# Swapping side chains on a minibinder against FliS

FliS is a flagellar secretion chaperone, and the one targeted here comes from Eubacteriales. The binding site is a broad, mostly helical surface, with hydrophobic residues interspersed among acidic ones. All structures and outcomes below were computed, not measured.

Target sequence: MLENPYQQYKQISIMTASPGELTLMLYDGCLKQIGLANKFIDSHEKKNIALQKAQAILTELMSTLDMDYEISYNLFHMYEFIFRLLVHANIKNSKEDLDHASALLSDLRQAWAETVNKHRRGLHNDE

Starting binder: EEEEDDVDEVVALYRRALRSKDTRERFGDILALLERALRSASDDDDDSSSRAARALLRAWRRFNQ

Computed backbone of the complex, before any changes:
């Protein structure tokens, strides 16, 4: 049975994703869940499910940081702060906390994406 | 509209990738580039390193607010 061509394309992209691109996918997944929590702020069930998924992504990012790099301490503290914003947003139904978390994570995504782009060009230059 | 388990799928692939020493070293290369971008960035430059540094500094400011 043939799968949906879009799902086949997505699976191939995931299988060939570089480590940096996998991190961007986690950032995008986390941002999506924060957005869903914002959309469903008045549904405790839907909001809580979305925020728990976002928190799971942040936990994974924090637990897999290579602490041999100085920048990893800064990233860890920023991920932890986002996690706390999501916990407080869930308790208080605070769109402001969700917006703050989303803005911070979006800036981190941009920094990571630009760095991934440079890393990819550096690999080509080594040839 | 649903969000089946795309979060779980990406997390699982991320974990699987990090089991490889080669993959962990590539993550380290990206971290090192980000560190270098912060040390050598110019506010007026429009290259990838300067854009990465400015974005990280914006995140840092939001974190400290």
């Amino acid at each position: 049975m043939l799968e949906n061509p879009y799902q086949q394309y997505k699976q191939i992209s995931i299988m060939t994703a570089s480590p940096g691109e996998l991190t961007l996918m986690l950032y995008d997944g986390c941002l999506k869940q924060i957005g869903l929590a914002n959309k469903f702020i008045d549904s405790h069930e839907k909001k809580n499910i979305a925020l728990q998924k976002a928190q799971a992504i942040l936990t994974e990012l924090m637990s897999t940081l290579d602490m041999d790099y100085e920048i990893s301490y800064n990233l860890f503290h920023m991920y932890e702060f986002i996690f706390r914003l999501l916990v407080h947003a869930n308790i208080k139904n605070s769109k402001e906390d969700l917006d703050h978390a989303s803005a911070l994570l979006s800036d981190l995504r941009q920094a990571w994406a630009e760095t991934v782009n440079k890393h990819r060009r550096g690999l080509h230059n080594d040839e | 509209e649903e969000e089946e388990d795309d979060v779980d799928e990406v997390v699982a692939l991320y974990r699987r990738a990090l089991r490889s020493k080669d993959t962990r070293e590539r993550f380290g290369d990206i971290l090192a580039l980000l560190e270098r971008a912060l040390r050598s960035a110019s506010d007026d430059d429009d290259d990838s390193s300067s854009r990465a540094a400015r974005a990280l500094l914006r995140a840092w400011r939001r974190f400290n607010q």

The starting minibinder laid three helices across the site. Helix 1 lay along the target's L26, E60 and T64, helix 2 crossed P19, I71 and W112, and helix 3 reached M78 and the stretch from H100 to K118. Each variant made two swaps in the binder and was compared with the best design so far.

## R15E/R58Q

I'd call R15E/R58Q a clear loser for predicted binding, far behind the starting design. The binder's R15 had formed a salt bridge with the target's E60, and glutamate put a like charge there instead. R58 had bridged to the target's D107 and hydrogen-bonded to Q110, while glutamine only grazed D107. Either lost charge pair could explain the drop.

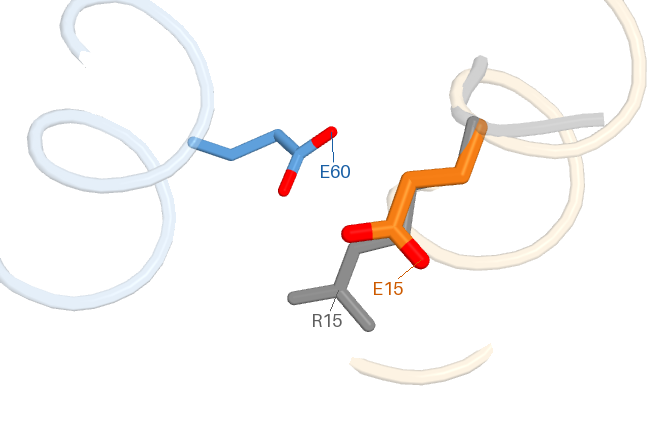
R15E beside the target's E60, with the old side chain in gray, the new one in orange and target residues in blue. Here and below, any dashes link polar atoms that lie close in one sampled model; the text goes by what most predictions agree on, which may be fewer bonds.

## E1M/R62Q

E1M/R62Q yielded a much looser binder in the model. Position 1 had no steady target contact before or after. Glutamine at 62 stayed against the target's A103 and L104, but traded the salt bridge to D107 for a hydrogen bond and lost the backbone hydrogen bond with H100. That makes R62Q the likelier cause, though it was not tested alone.

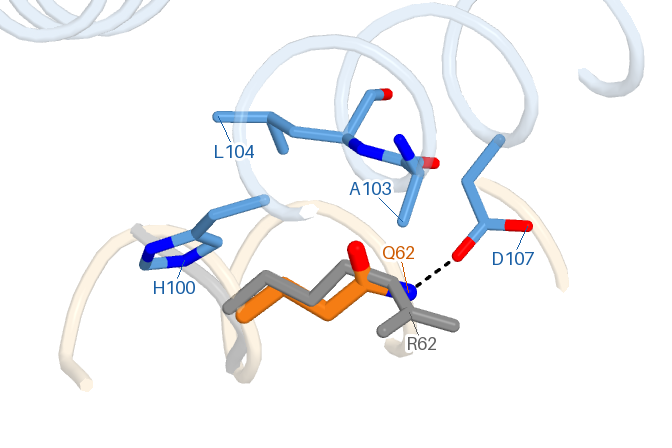
R62Q with the target's H100, A103, L104 and D107.

## A32G/L56A

A32G/L56A is worth a look, because it sharply impaired predicted binding. The binder's A32 had rested against the target's Y69, and L56 against I71. After both side chains shrank, the model could not place the binder reliably. Glycine can loosen a helix and alanine can leave a cavity, so both swaps were suspects.

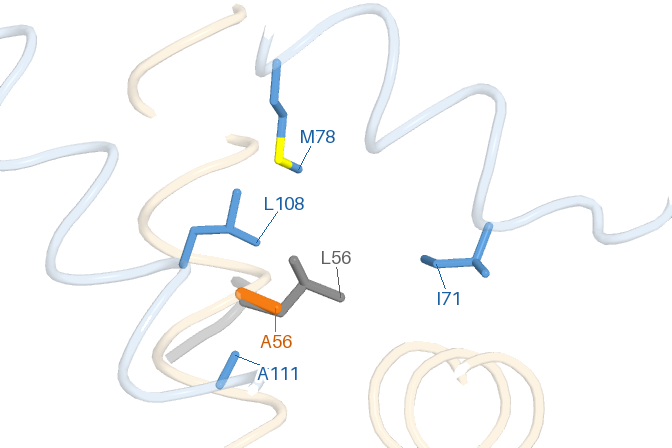
L56A with the target's I71, M78, L108 and A111.

## L31A/W60I

With L31A/W60I, predicted affinity fell a long way. The binder's L31 had nestled among the target's Y69, I71 and W112, while W60 covered N74 and M78. No trustworthy pose emerged with the smaller residues, plausibly because two helices gave up hydrophobic surface at once.

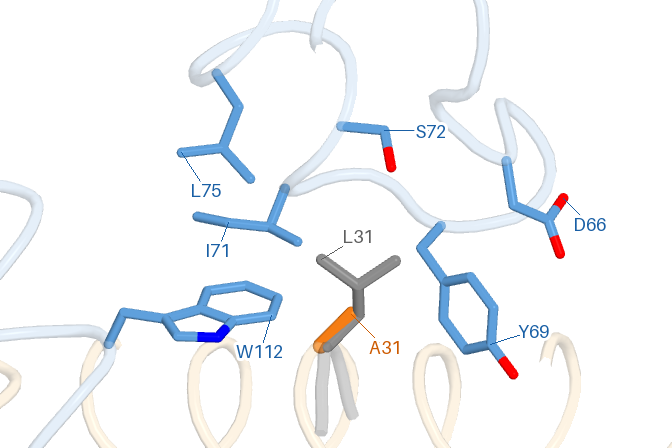
L31A with target residues including Y69, I71 and W112.

## E3D/L34H

I'd call E3D/L34H a heavy loss for predicted binding. The binder's E3 had only brushed the target's K32 and K53, whereas L34 sat against I71. The variant's pose was too uncertain to read, but I suspect the polar histidine was a poor neighbor for that isoleucine.

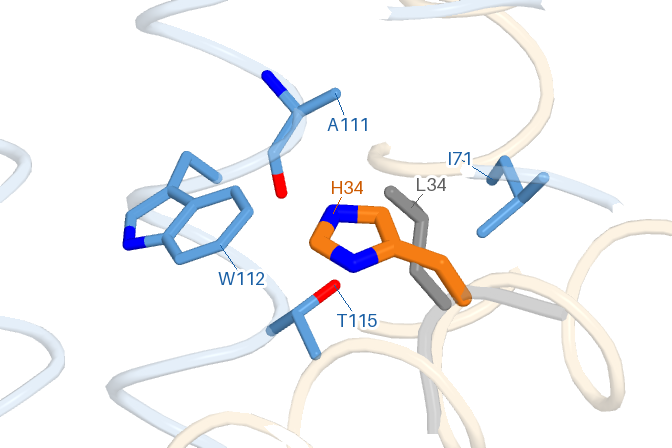
L34H with the target's I71, A111, W112 and T115.

## D29Y/S49L

D29Y/S49L yielded a binder predicted to be about equivalent to the starting design. Tyrosine at 29 leaned on the target's H119, which aspartate had hardly reached. Leucine at 49 replaced a hydrogen bond to the target's K118 with nonpolar contact, and the binder's S48 picked up a hydrogen bond to N117. The new contacts brought no clear gain, and the swaps were dropped.

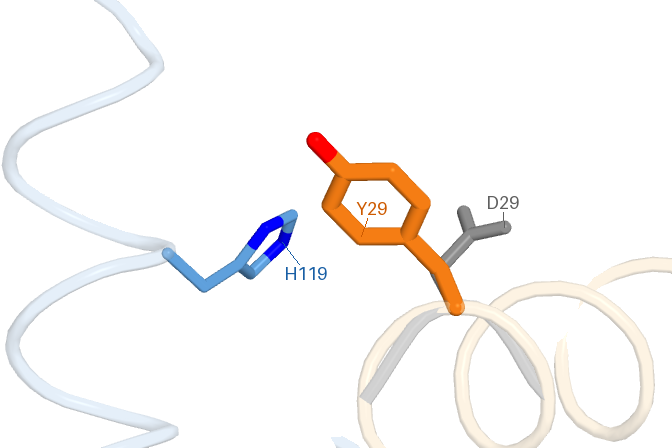
D29Y beside the target's H119.

## L34F/A55I

L34F/A55I greatly weakened modelled binding. The binder's L34 had touched the target's I71, and A55 had fitted against Q110 and A111. Both replacements were hydrophobic but bulkier, and the model found no dependable placement. Crowding at either position is a reasonable guess.

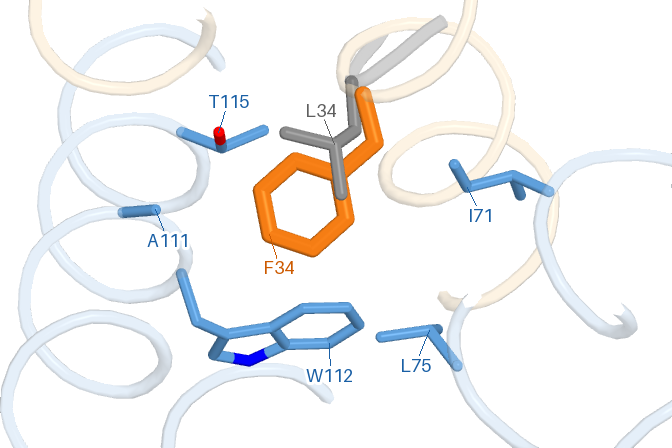
L34F with the target's I71, L75, A111, W112 and T115.

## R26E/A32G

For R26E/A32G, predicted affinity went up, and this became the best design so far. Glutamate at 26 kept arginine's contact with the target's P19 and added H119. Glycine at 32 nearly let go of Y69, but the backbone of the binder's G28 now hydrogen-bonded to that tyrosine, perhaps because the helix could settle closer.

Neither swap can take sole credit. Still, A32G was tolerated here, which points toward L56A as the trouble in their earlier pairing.

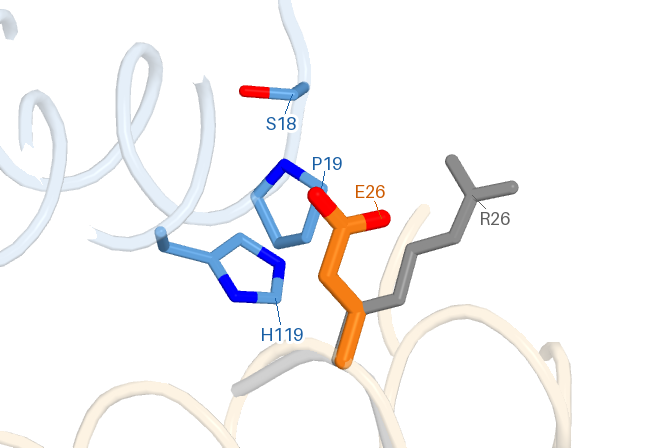
R26E with the target's S18, P19 and H119.

## E35F/R62L

I'd call E35F/R62L a major setback for predicted binding. The binder's E35 had hydrogen-bonded to the backbone of the target's E70, despite their like charges, and R62 had bridged to D107. Hydrophobic side chains can make neither interaction, and no convincing pose remained. As with R62Q, losing this arginine accompanied a large drop, though E35F may have contributed.

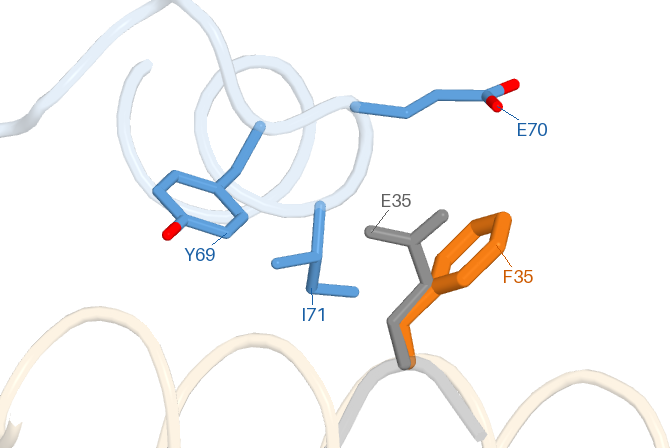
E35F with the target's Y69, E70 and I71.

## A17H/A59I

A17H/A59I produced a far looser binder, by prediction. The binder's A17 had just reached the target's L22, and A59 lay against L108. With both enlarged, the binder's position became uncertain. One or both alanines may occupy a gap too narrow for these replacements.

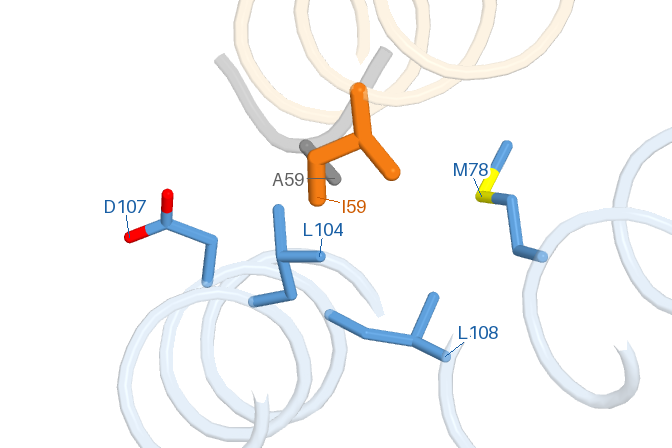
A59I with the target's M78, L104, D107 and L108.

## D5L/L56F

D5L/L56F deserves attention because it improved predicted binding. Leucine at 56 had contacted only the target's I71, but phenylalanine reached I71, L75, M78 and L108, apparently filling a hydrophobic hollow. The binder's L38 also came against I71, while V7 lost Q33.

Leucine at 5 merely skimmed the target's K10, M25 and G29, where aspartate had made no steady contact, so I infer that F56 did more of the work. Both swaps joined R26E/A32G in the best design so far.

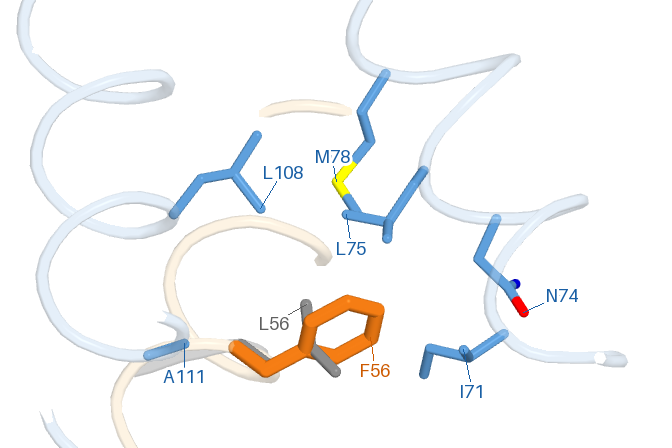
L56F with target residues including I71, L75, M78 and L108.

## F27H/S49A

With F27H/S49A, predicted affinity stayed roughly flat, and neither swap was kept. Histidine at 27 met the target's P19 and W112 just as phenylalanine had, suggesting that a more polar ring can serve here. Alanine at 49 gave up the hydrogen bond to the target's K118, which again looked dispensable.

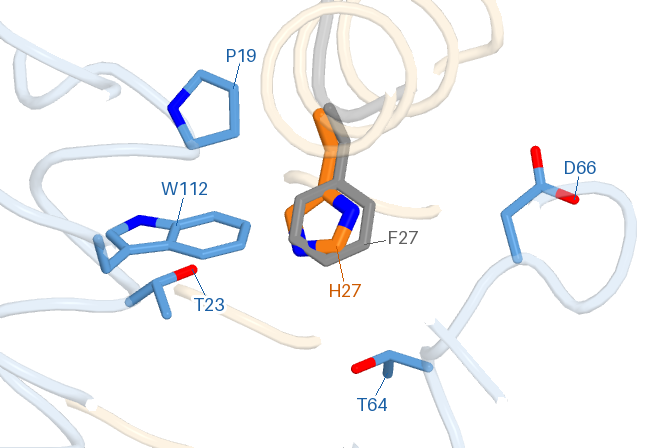
F27H with target residues including P19 and W112.

## L31F/R51V

I'd call L31F/R51V a loser for predicted binding. Phenylalanine at 31 kept leucine's contacts with the target's Y69, I71 and W112 and added L65 and L75. Valine at 51 still touched the target's E114 but could not form arginine's salt bridge. The lost charge pair may have outweighed the extra contact, or the ring may have fitted awkwardly.

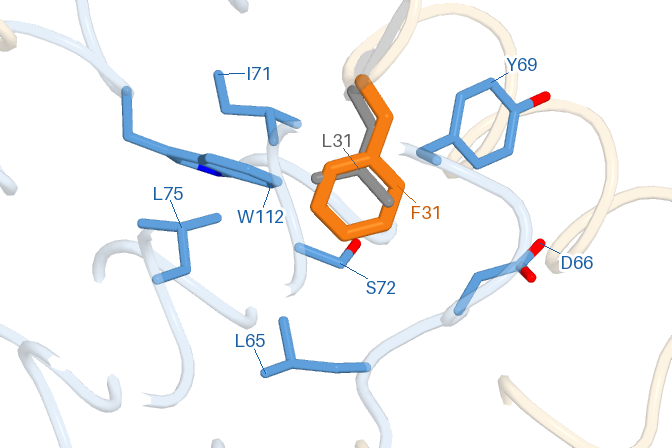
L31F with target residues including L65, Y69, I71, L75 and W112.

## T23R/I30L

T23R/I30L gave a binder expected to match the best design so far, and was not carried forward. Arginine at 23 kept threonine's contact with the target's P19 and added a hydrogen bond to the target's A17 backbone. Leucine at 30 touched the same target residues as isoleucine: W112, T115, V116 and H119. The added bond brought no evident benefit.

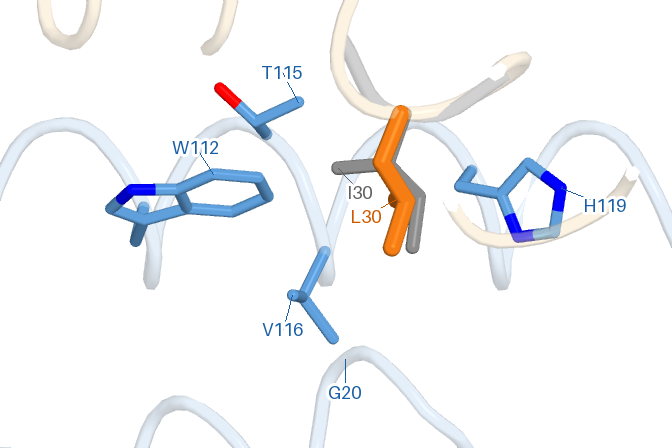
I30L with the target's G20, W112, T115, V116 and H119.

## E1F/E3D

E1F/E3D is worth a look, because it didn't move predicted binding appreciably. Position 1 still had no steady partner, while position 3 went from grazing the target's K32 to touching Y6. Neither swap was kept, but this tolerance at the binder's N-terminus strengthens the case that R62Q and L34H drove the earlier losses in their pairs.

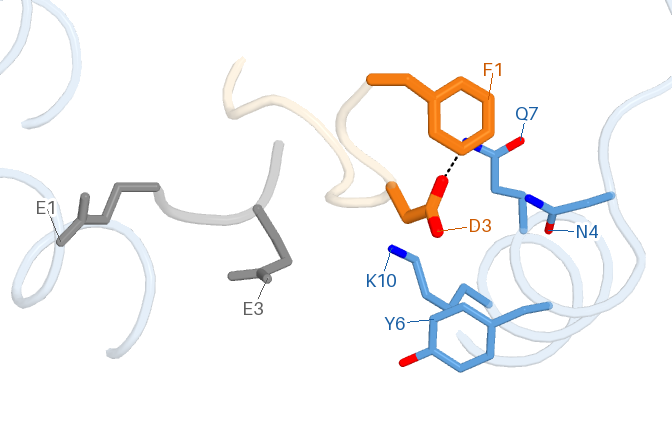
E3D and E1F near the target's N4, Y6, Q7 and K10, with the old binder laid onto the new pose.

## I30F/F63Y

For I30F/F63Y, predicted affinity held about level, so the best design so far stood. Phenylalanine at 30 lost the target's T115, kept W112, V116 and H119, and spread to S18, P19 and G20. Tyrosine at 63 met the target's H77, M78 and F81, as phenylalanine had. Both sites seemed to have spare room without rewarding its use.

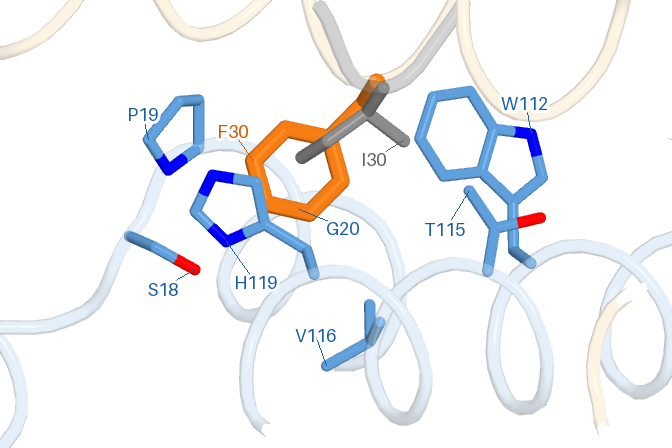
I30F with target residues including S18, P19, G20, W112, V116 and H119.

## R15Y/R51H

I'd call R15Y/R51H a step down in predicted binding. Tyrosine at 15 hydrogen-bonded to the target's E60 and touched T64, and histidine at 51 stayed against E114, but both salt bridges were gone. Contact with these glutamates apparently could not stand in for positive charge, though the cost cannot be divided between the swaps.

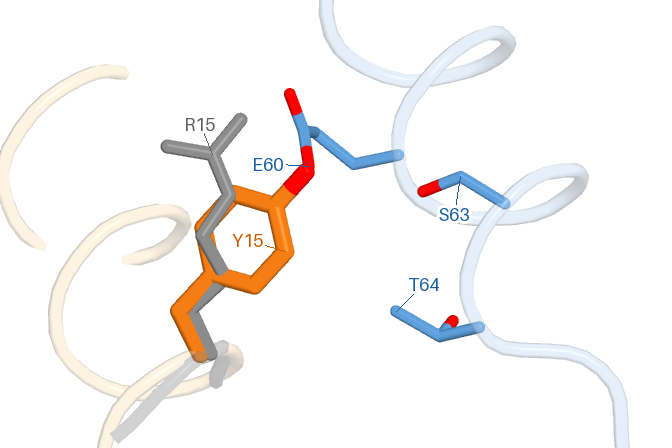
R15Y with the target's E60, S63 and T64.

## The best design and what FliS wants

The best design overall carried D5L/R26E/A32G/L56F. Its modelled interface was confident, and it was predicted to bind far better than the start.

Final binder: EEEELDVDEVVALYRRALRSKDTREEFGDILGLLERALRSASDDDDDSSSRAARAFLRAWRRFNQ

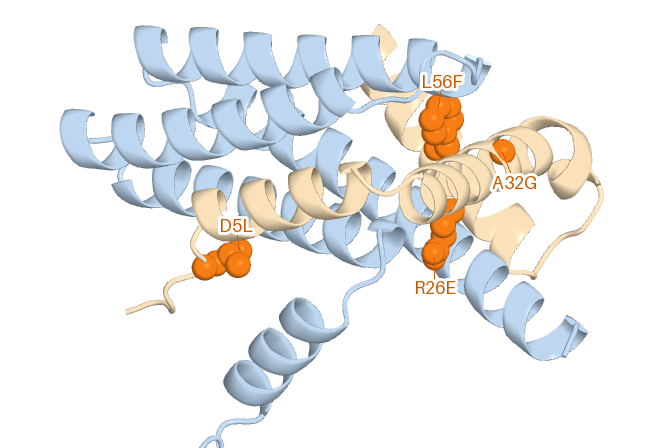
The whole final complex, with the target in pale blue, the binder in pale orange and side chains that differ from the start as orange spheres.

The predictions favored a hydrophobic center around the target's I71. The binder's F56 reached from there to L75, M78 and L108, flanked by L31 and L34, while W60 and F63 covered the M78 region. On helix 1, the binder's V10 and Y14 met the target's L26, and Y14 hydrogen-bonded to T64, although neither was varied.

Around that center, the predictions favored arginines facing acids: binder R15 opposite target E60, R51 opposite E114, and R58 and R62 opposite D107. Every variant that removed one fared worse, always alongside another swap. The binder's E35 offered a hydrogen bond to the target's backbone, and the E26/G32 pair suited the surface near H119 and Y69.

There was latitude at the binder's N-terminus and at positions 23, 27, 29, 30, 49 and 63. Elsewhere, the predictions argue against shrinking the hydrophobic residues at 31, 56 and 60, putting histidine or phenylalanine at 34, or enlarging the alanines at 17, 55 and 59, though each warning rests on paired swaps. They favor added bulk where the target seems to offer a hydrophobic hollow, as at 56, with the surrounding salt bridges left intact.